Interviewer: The target is a DUF4873 domain-containing protein from Mycobacteriaceae: MSEHGTDDDIFDGTAVITAGEFTTESRVRLIGFFNPLDGKFHWQGTIYAKPEGGELRGGTQVIIAVGDTSAQGRITEQTPWGHFSVAGVGAPPYPLSEIELDVAN

The starting nanobody, numbered sequentially along its chain, is: QVQLVESGGGVVQTGDSLMLSCTVSGHISNIFLMGWFRQTPRKQREFVAAILAKTGFPIYGNSVKGRFTVSRDNAKNMVYLRMNSLKPEDTAVYFCAVAKTTGTRAGDLKAYKYWGQGTQVTVSS

Folding the sequences together gives this model.
């Protein structure tokens, strides 16, 4: 058993999180899967930012951006460690395939 | 040190469009936000728009949503503000600014440590 059901679509890296005018850099760990029941890609994970002042809370819509790719998600809860769970439907904010560098030639 | 220089201001008529440019020069790293603010006499600076430097995602003030577009050119270290459907109320000195602080609101003046000297935009009736 080399996989825990999480590896093929895991993104763990730095993203920019935006909610209204609030914006911050944060580590995120995101995982996704294609759901054949509704025909859509679903993704979810953790935003490790610990912003003060309640800018991120359950129900908040956020934009998560990684490089040139972004997607809308929604904060589902705050974890006991003060991080935030997020979920979205549709194309994720991270690439699903290997990134091919333009200057590979 | 870091220098910001705005250009493109001028006198236009109600309904016109205008594009402002801001050149960011000098040694600066880890720019988080590039923003536009405006000021009229007797008022504090008002947030107009900002763009996330790394991702290009824009954030707009309420008074300009749908009329103004912010963009940037990473290769030239420039940020732009395209202003459409201009009104007399848009008359102001427009400033560009740069923030390195994350975990902030884009309209928070305290987040921006680097400011240009401003360019005048006048919209006549």
């Amino acid at each position: 058993m080399s996989e825990h059901g999480t590896d093929d679509d895991i993104f763990d890296g730095t993203a920019v999180i935006t909610a209204g005018e609030f914006t911050t850099e944060s580590r995120v760990r995101l995982i996704g899967f294609f759901n054949p029941l509704d025909g859509k890609f679903h993704w979810q994970g953790t935003i490790y930012a610990k912003p003060e002042g309640g800018e991120l809370r359950g129900g908040t819509q956020v934009i998560i951006a990684v490089g040139d790719t972004s997607a809308q998600g929604r904060i589902t809860e705050q974890t006991p460690w003060g991080h935030f769970s997020v979920a979205g439907v549709g194309a994720p904010p991270y690439p699903l395939s290997e990134i091919e560098l333009d200057v590979a030639n | 040190q870091v220098q910001l220089v705005e250009s493109g201001g001028g006198v236009v008529q109600t309904g016109d469009s205008l594009m402002l440019s801001c050149t960011v020069s000098g040694h600066i790293s880890n720019i988080f936000l590039m923003g536009w603010f405006r000021q009229t006499p007797r008022k504090q600076r008002e947030f107009v728009a900002a763009i996330l430097a790394k991702t290009g995602f824009p954030i707009y003030g309420n008074s300009v949503k749908g009329r103004f577009t912010v963009s940037r050119d990473n290769a030239k270290n420039m940020v732009y503000l395209r202003m459409n459907s201009l009104k007399p109320e848009d008359t102001a000195v427009y400033f560009c600014a740069v923030a390195k602080t994350t975990g902030t609101r884009a309209g928070d003046l305290k987040a921006y440590k680097y400011w240009g000297q401003g360019t005048q935009v006048t919209v006549s009736s």

Designer: Every structure and binding outcome here is computed rather than measured.

Interviewer: What happens with tryptophan in place of the binder's Leu52, asparagine in place of Lys54 and leucine in place of Arg105?

Designer: Predicted affinity is far lower, so the starting design remains our reference for comparison. In CDR2, Leu52 rests against target Val16 and Thr23, and Lys54 forms a salt bridge with target Glu25. In CDR3, Arg105 pairs with target Glu55. The variant drops both charges, adds bulk and has no reliable docked position, but the edits' effects cannot be separated.

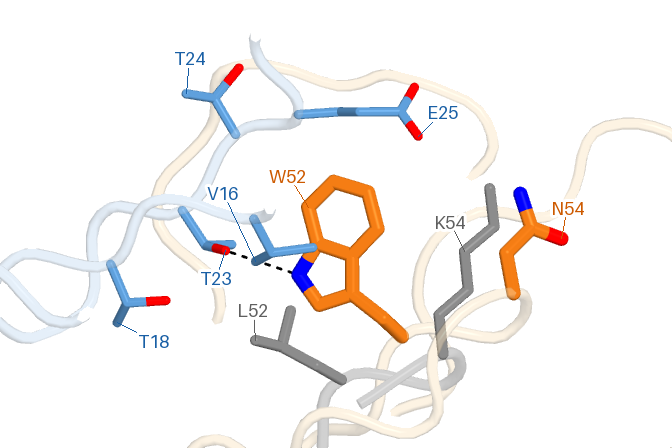
Tryptophan 52 and asparagine 54 near target Val16, Thr23 and Glu25, with old side chains gray, new ones orange and target residues blue. These views use one predicted model apiece and draw its polar contacts as dashes; the text follows the consensus of the predictions, so the two can differ.

Interviewer: And tyrosine in place of Phe32, serine in place of Thr104 and phenylalanine in place of Gly107?

Designer: Computed binding goes down sharply. Phe32, in CDR1, covers target Val16, Thr23, Thr24 and Glu25. In CDR3, Thr104 makes a backbone hydrogen bond with target Thr23, and Gly107 grazes target Glu21. The variant cannot be placed with confidence, leaving the cause open.

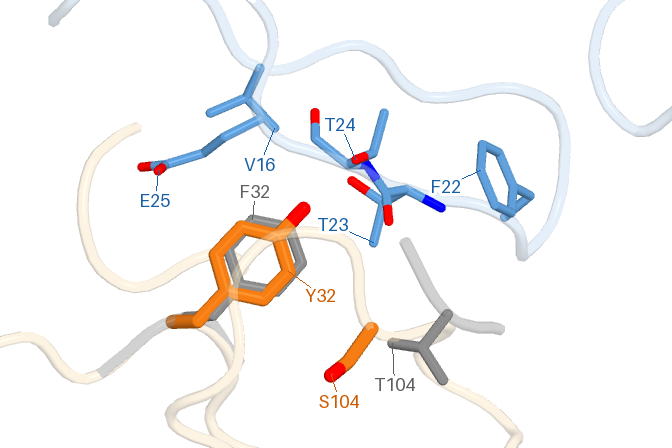
Tyrosine 32 and serine 104, overlaid on the reference pose, near target Phe22, Thr23 and Thr24.

Interviewer: What about phenylalanine in place of Leu33, serine in place of Arg105 and glycine in place of Ala106?

Designer: The calculation strongly disfavors them. Leu33, in CDR1, sits against target Thr23, and Ala106 bonds backbone to backbone with target Glu21. No dependable complex emerges. Crowding, a lost salt bridge or a floppier loop could each contribute.

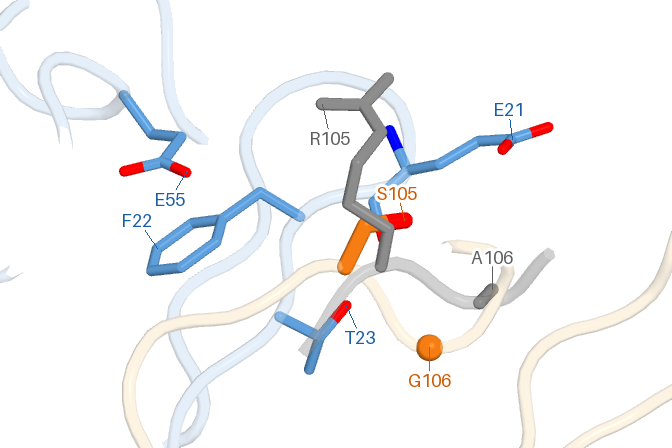
Serine 105 and glycine 106 beside target Glu21, Phe22 and Glu55.

Interviewer: Suppose the only edit is alanine in place of Arg105.

Designer: That is predicted to diminish binding greatly. Arginine lies against target Glu21 and bridges to target Glu55, and with alanine the binding mode becomes uncertain. This acidic patch seems to need a long, positive side chain.

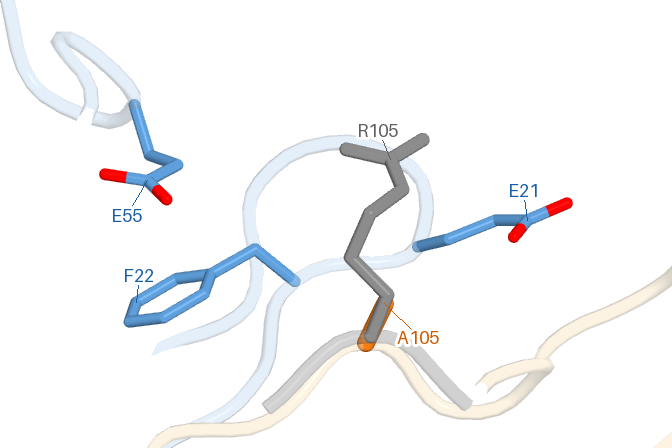
Alanine 105 with target Glu21, Phe22 and Glu55.

Interviewer: How does threonine in place of Phe32 fare?

Designer: Predicted affinity is much lower, with no trustworthy pose. A small, polar side chain probably cannot cover the surface that the ring spans, from target Val16 to Glu25.

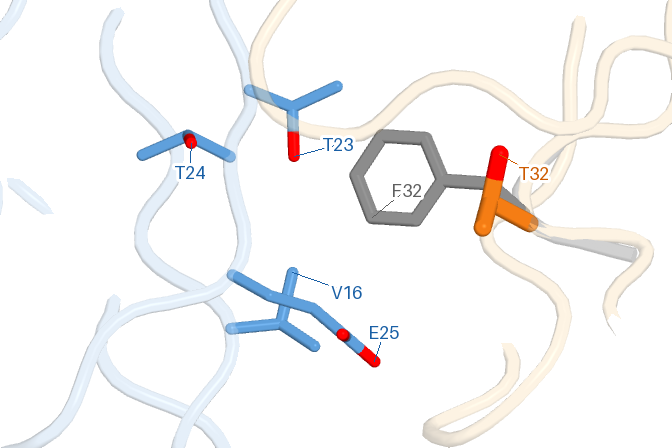
Threonine 32, overlaid on the reference pose, near target Val16, Thr23, Thr24 and Glu25.

Interviewer: And valine in place of Thr55?

Designer: Computed binding goes up, and this becomes the reference. The binder's Thr55, in CDR2, touches target Val16 and Ala65. Valine keeps both and also reaches target Gly67. It has nearly the same shape, with a methyl replacing the hydroxyl, which plausibly suits these nonpolar neighbors.

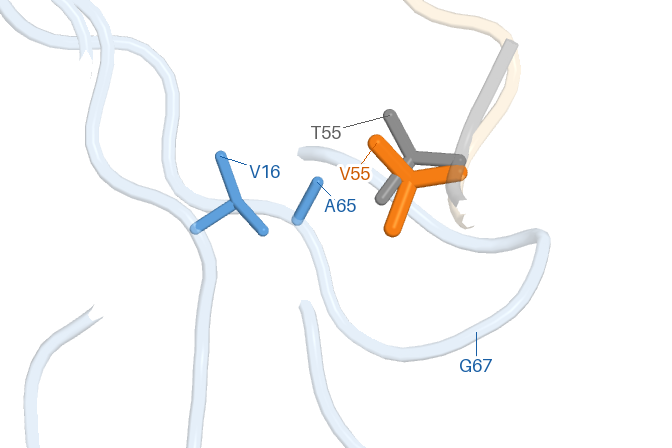
Valine 55 with target Val16, Ala65 and Gly67.

Interviewer: What does arginine in place of Phe32 do?

Designer: It is heavily disfavored by the calculation. Although target Glu25 offers a nearby negative charge, no convincing pose replaces the ring's contacts. Since threonine also fares poorly, I infer that a broad hydrophobic face matters here.

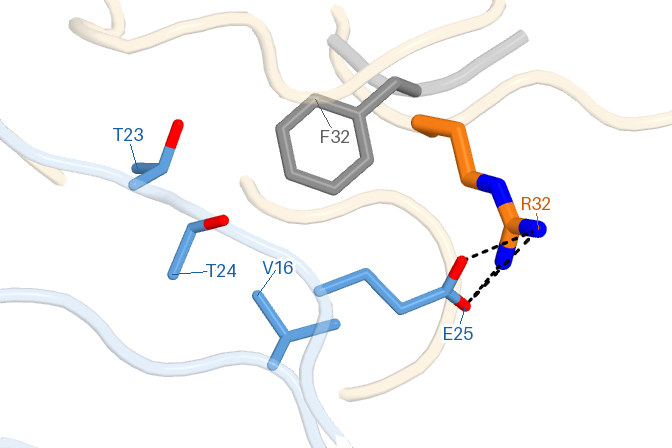
Arginine 32 near target Val16, Thr23, Thr24 and Glu25.

Interviewer: Take leucine in place of Phe32, tyrosine in place of Lys54 and glutamate in place of Arg105.

Designer: Predicted affinity is far lower, and the docking is unreliable. Lys54 has no persistent contact in this reference, but the Phe32 ring is lost, and a negative charge goes where arginine faced target Glu21 and Glu55. Repulsion is plausible, though this step does not isolate it.

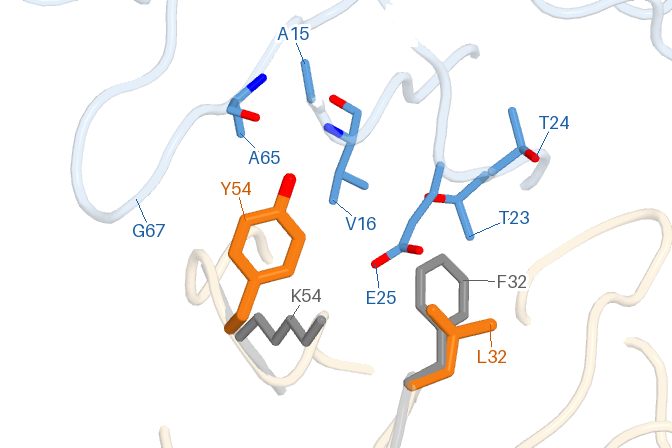
Leucine 32 and tyrosine 54, overlaid on the reference pose, near target Val16, Thr23 and Glu25.

Interviewer: What about valine in place of Thr104?

Designer: This is predicted to boost binding, so it joins Val55 in the reference. Both residues make the same backbone hydrogen bond with target Thr23, so the contacts do not explain the gain. A more hydrophobic side chain may simply suit this spot.

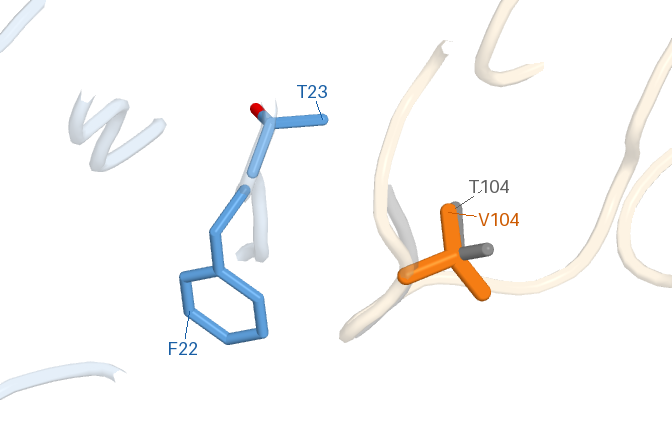
Valine 104 beside target Phe22 and Thr23.

Interviewer: And glutamate in place of Val55, leucine in place of Ile59 and arginine in place of Gly107?

Designer: Computed binding goes down, and none is kept. The new glutamate retains valine's contacts but puts a charge against nonpolar surface. Leucine, in CDR2, still touches target Thr18 and Glu21 but loses Thr23. Arginine trades a backbone hydrogen bond to target Glu21 for a salt bridge with it. Elsewhere, the binder's Phe32 and Lys54 lose target Glu25, which Lys54 pairs with in this reference, and Arg105 shifts from target Glu21 to Phe22. The new salt bridge evidently does not offset the other changes.

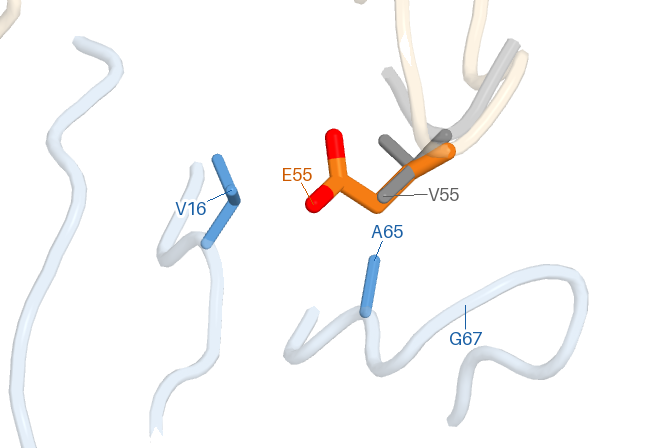
Glutamate 55 with target Val16, Ala65 and Gly67.

Interviewer: How about isoleucine in place of Leu52, isoleucine in place of Phe57 and leucine in place of Lys100?

Designer: The calculation favors this set, and all three enter the reference. Ile52 preserves the contacts with target Val16 and Thr23. Position 57, also in CDR2, leaves target Thr18 and Ile63 for Ala65. Position 100, in CDR3, has no lasting contact either way. The binder's Thr102 now rests on target Thr24, while Phe32 loses target Glu25. Branched hydrophobic side chains may fit these target strands well, but no single edit can take the credit.

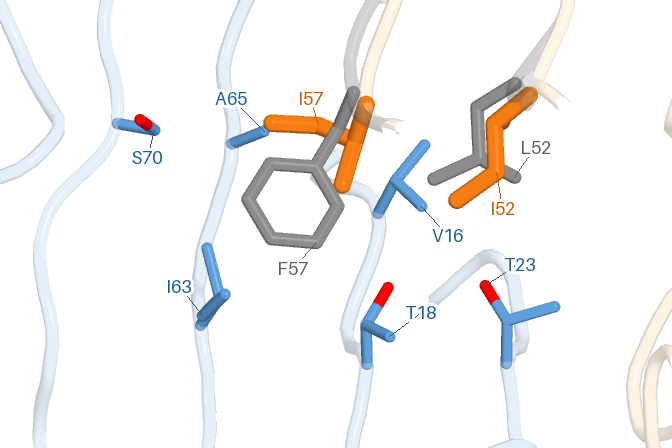
Isoleucines 52 and 57 near target Val16, Thr18, Thr23, Ile63 and Ala65.

Interviewer: What follows from serine in place of Asn30?

Designer: Predicted affinity is essentially unchanged, and the reference stands. Neither residue at this CDR1 position steadily touches the target.

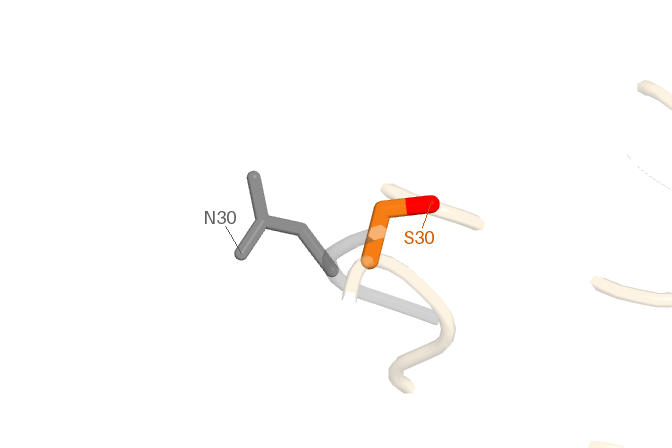
Serine 30, with no target residue close enough to draw.

Interviewer: And alanine in place of Val104?

Designer: It is predicted to diminish binding, so valine stays. The backbone bond to target Thr23 survives, and the binder's Thr102 even gains a hydrogen bond to target Thr24. The contacts do not account for the decline, though hydrophobic bulk may matter.

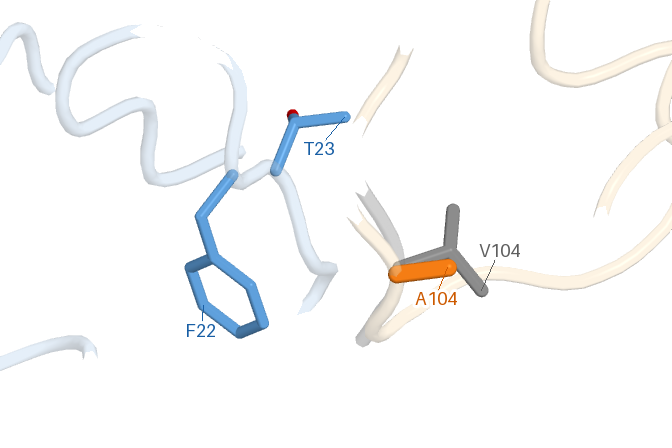
Alanine 104 beside target Phe22 and Thr23.

Interviewer: What about glutamate in place of Leu33?

Designer: Computed binding goes down steeply. Leucine nestles against target Thr23, which glutamate only brushes. The binder's Thr102 gains a hydrogen bond to target Thr24 but loses its packing against Glu25, and Arg105 no longer packs against target Glu55. An acid probably fits poorly here, facing an already acidic surface.

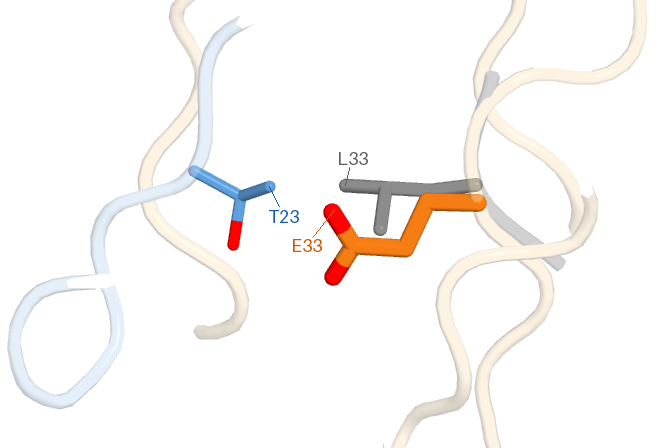
Glutamate 33 near target Thr23.

Interviewer: Suppose we have serine in place of Gly103.

Designer: Computed binding holds about level, and glycine stays. Its backbone, in CDR3, bonds to target Thr23 and Thr24, whereas serine bonds only to Thr24. The binder's Thr102 swaps packing for backbone hydrogen bonds with target Thr24 and Glu25, and Arg105 loses its packing against target Glu21. The gains and losses appear to cancel.

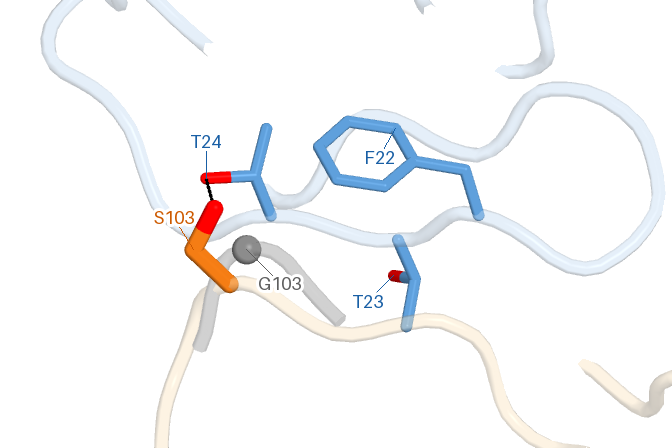
Serine 103 with target Phe22, Thr23 and Thr24.

Interviewer: And valine in place of Lys54?

Designer: Predicted affinity is about the same, so lysine remains. The salt bridge with target Glu25 disappears, and valine just skims target Val16. That bridge seems to contribute little.

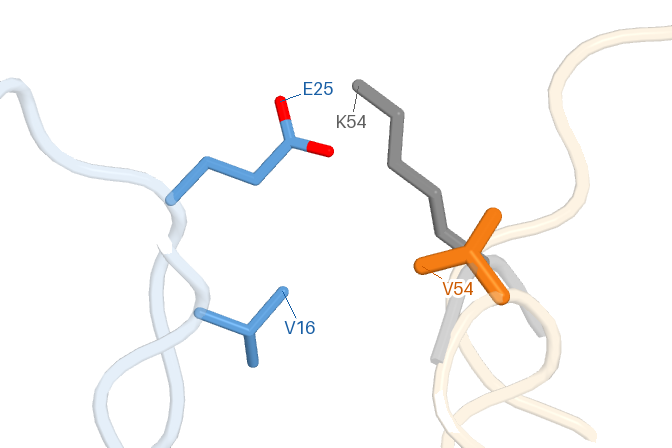
Valine 54 near target Val16 and Glu25.

Interviewer: How does leucine in place of Val104 fare?

Designer: The calculation has no real preference, and valine is retained. The backbone bond to target Thr23 persists. The binder's Thr102 gains a hydrogen bond to target Thr24, while Leu33 slips off target Thr23. With threonine and alanine both ranking below valine, this position appears to prefer a medium-sized hydrophobic residue.

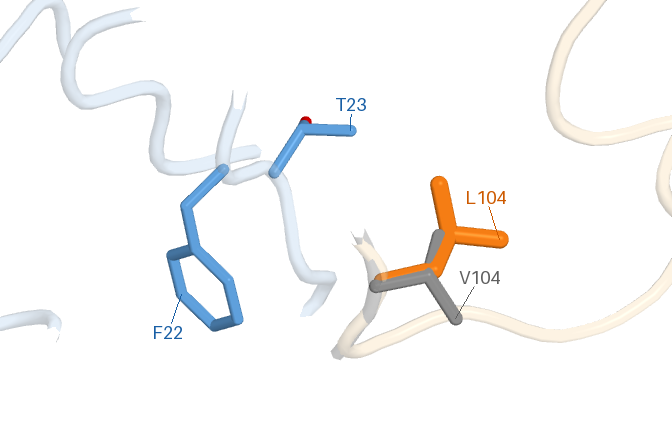
Leucine 104 beside target Phe22 and Thr23.

Interviewer: And threonine in place of Lys54?

Designer: Computed binding hardly moves, and the reference is unchanged. Like valine, threonine gives up target Glu25 and only grazes target Val16, again suggesting that the salt bridge is dispensable.

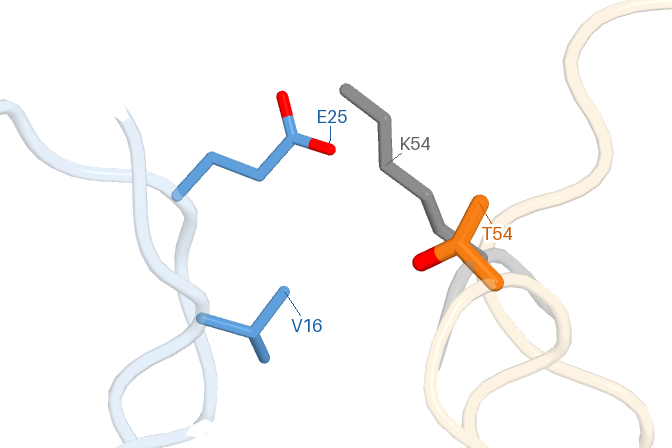
Threonine 54 near target Val16 and Glu25.

Interviewer: Which design is best overall?

Designer: The one carrying Ile52, Val55, Ile57, Leu100 and Val104. Its predicted affinity is far higher than the starting design's, and its interface is modelled with confidence: QVQLVESGGGVVQTGDSLMLSCTVSGHISNIFLMGWFRQTPRKQREFVAAIIAKVGIPIYGNSVKGRFTVSRDNAKNMVYLRMNSLKPEDTAVYFCAVALTTGVRAGDLKAYKYWGQGTQVTVSS

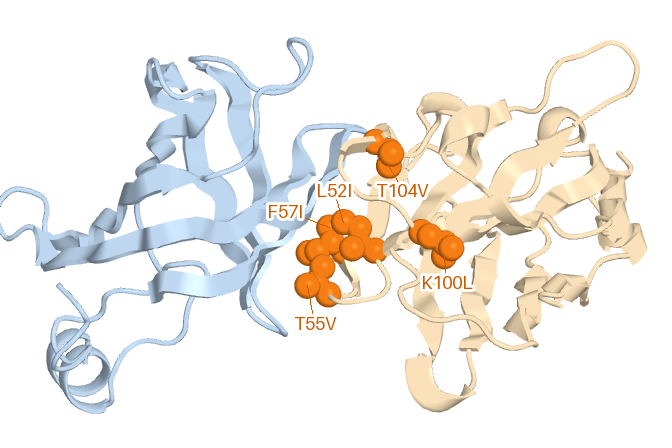
The whole final complex, with the target pale blue, the binder pale orange and side chains that differ from the start as orange spheres.

Interviewer: What does this target want from a binder?

Designer: The predictions favor a CDR3 whose backbone, at 103, 104, 106 and 107, hydrogen bonds along the target from Glu21 to Thr24, with valine or leucine at 104 and Arg105 pairing with target Glu55. In CDR1, they favor Phe32 and Leu33 over target Thr23. In CDR2, the favored design sets branched hydrophobic residues at 52, 55, 57 and 59 against target Val16, Thr18, Thr23 and Ala65, although only Val55 shows its benefit alone. Framework Phe47 adds a contact with target Glu21.

Binder positions 30 and 54 accept the single edits tried, and 103 accepts serine. The predictions argue against threonine or arginine at 32, an acid at 33, and trimming 104 or 105 to alanine.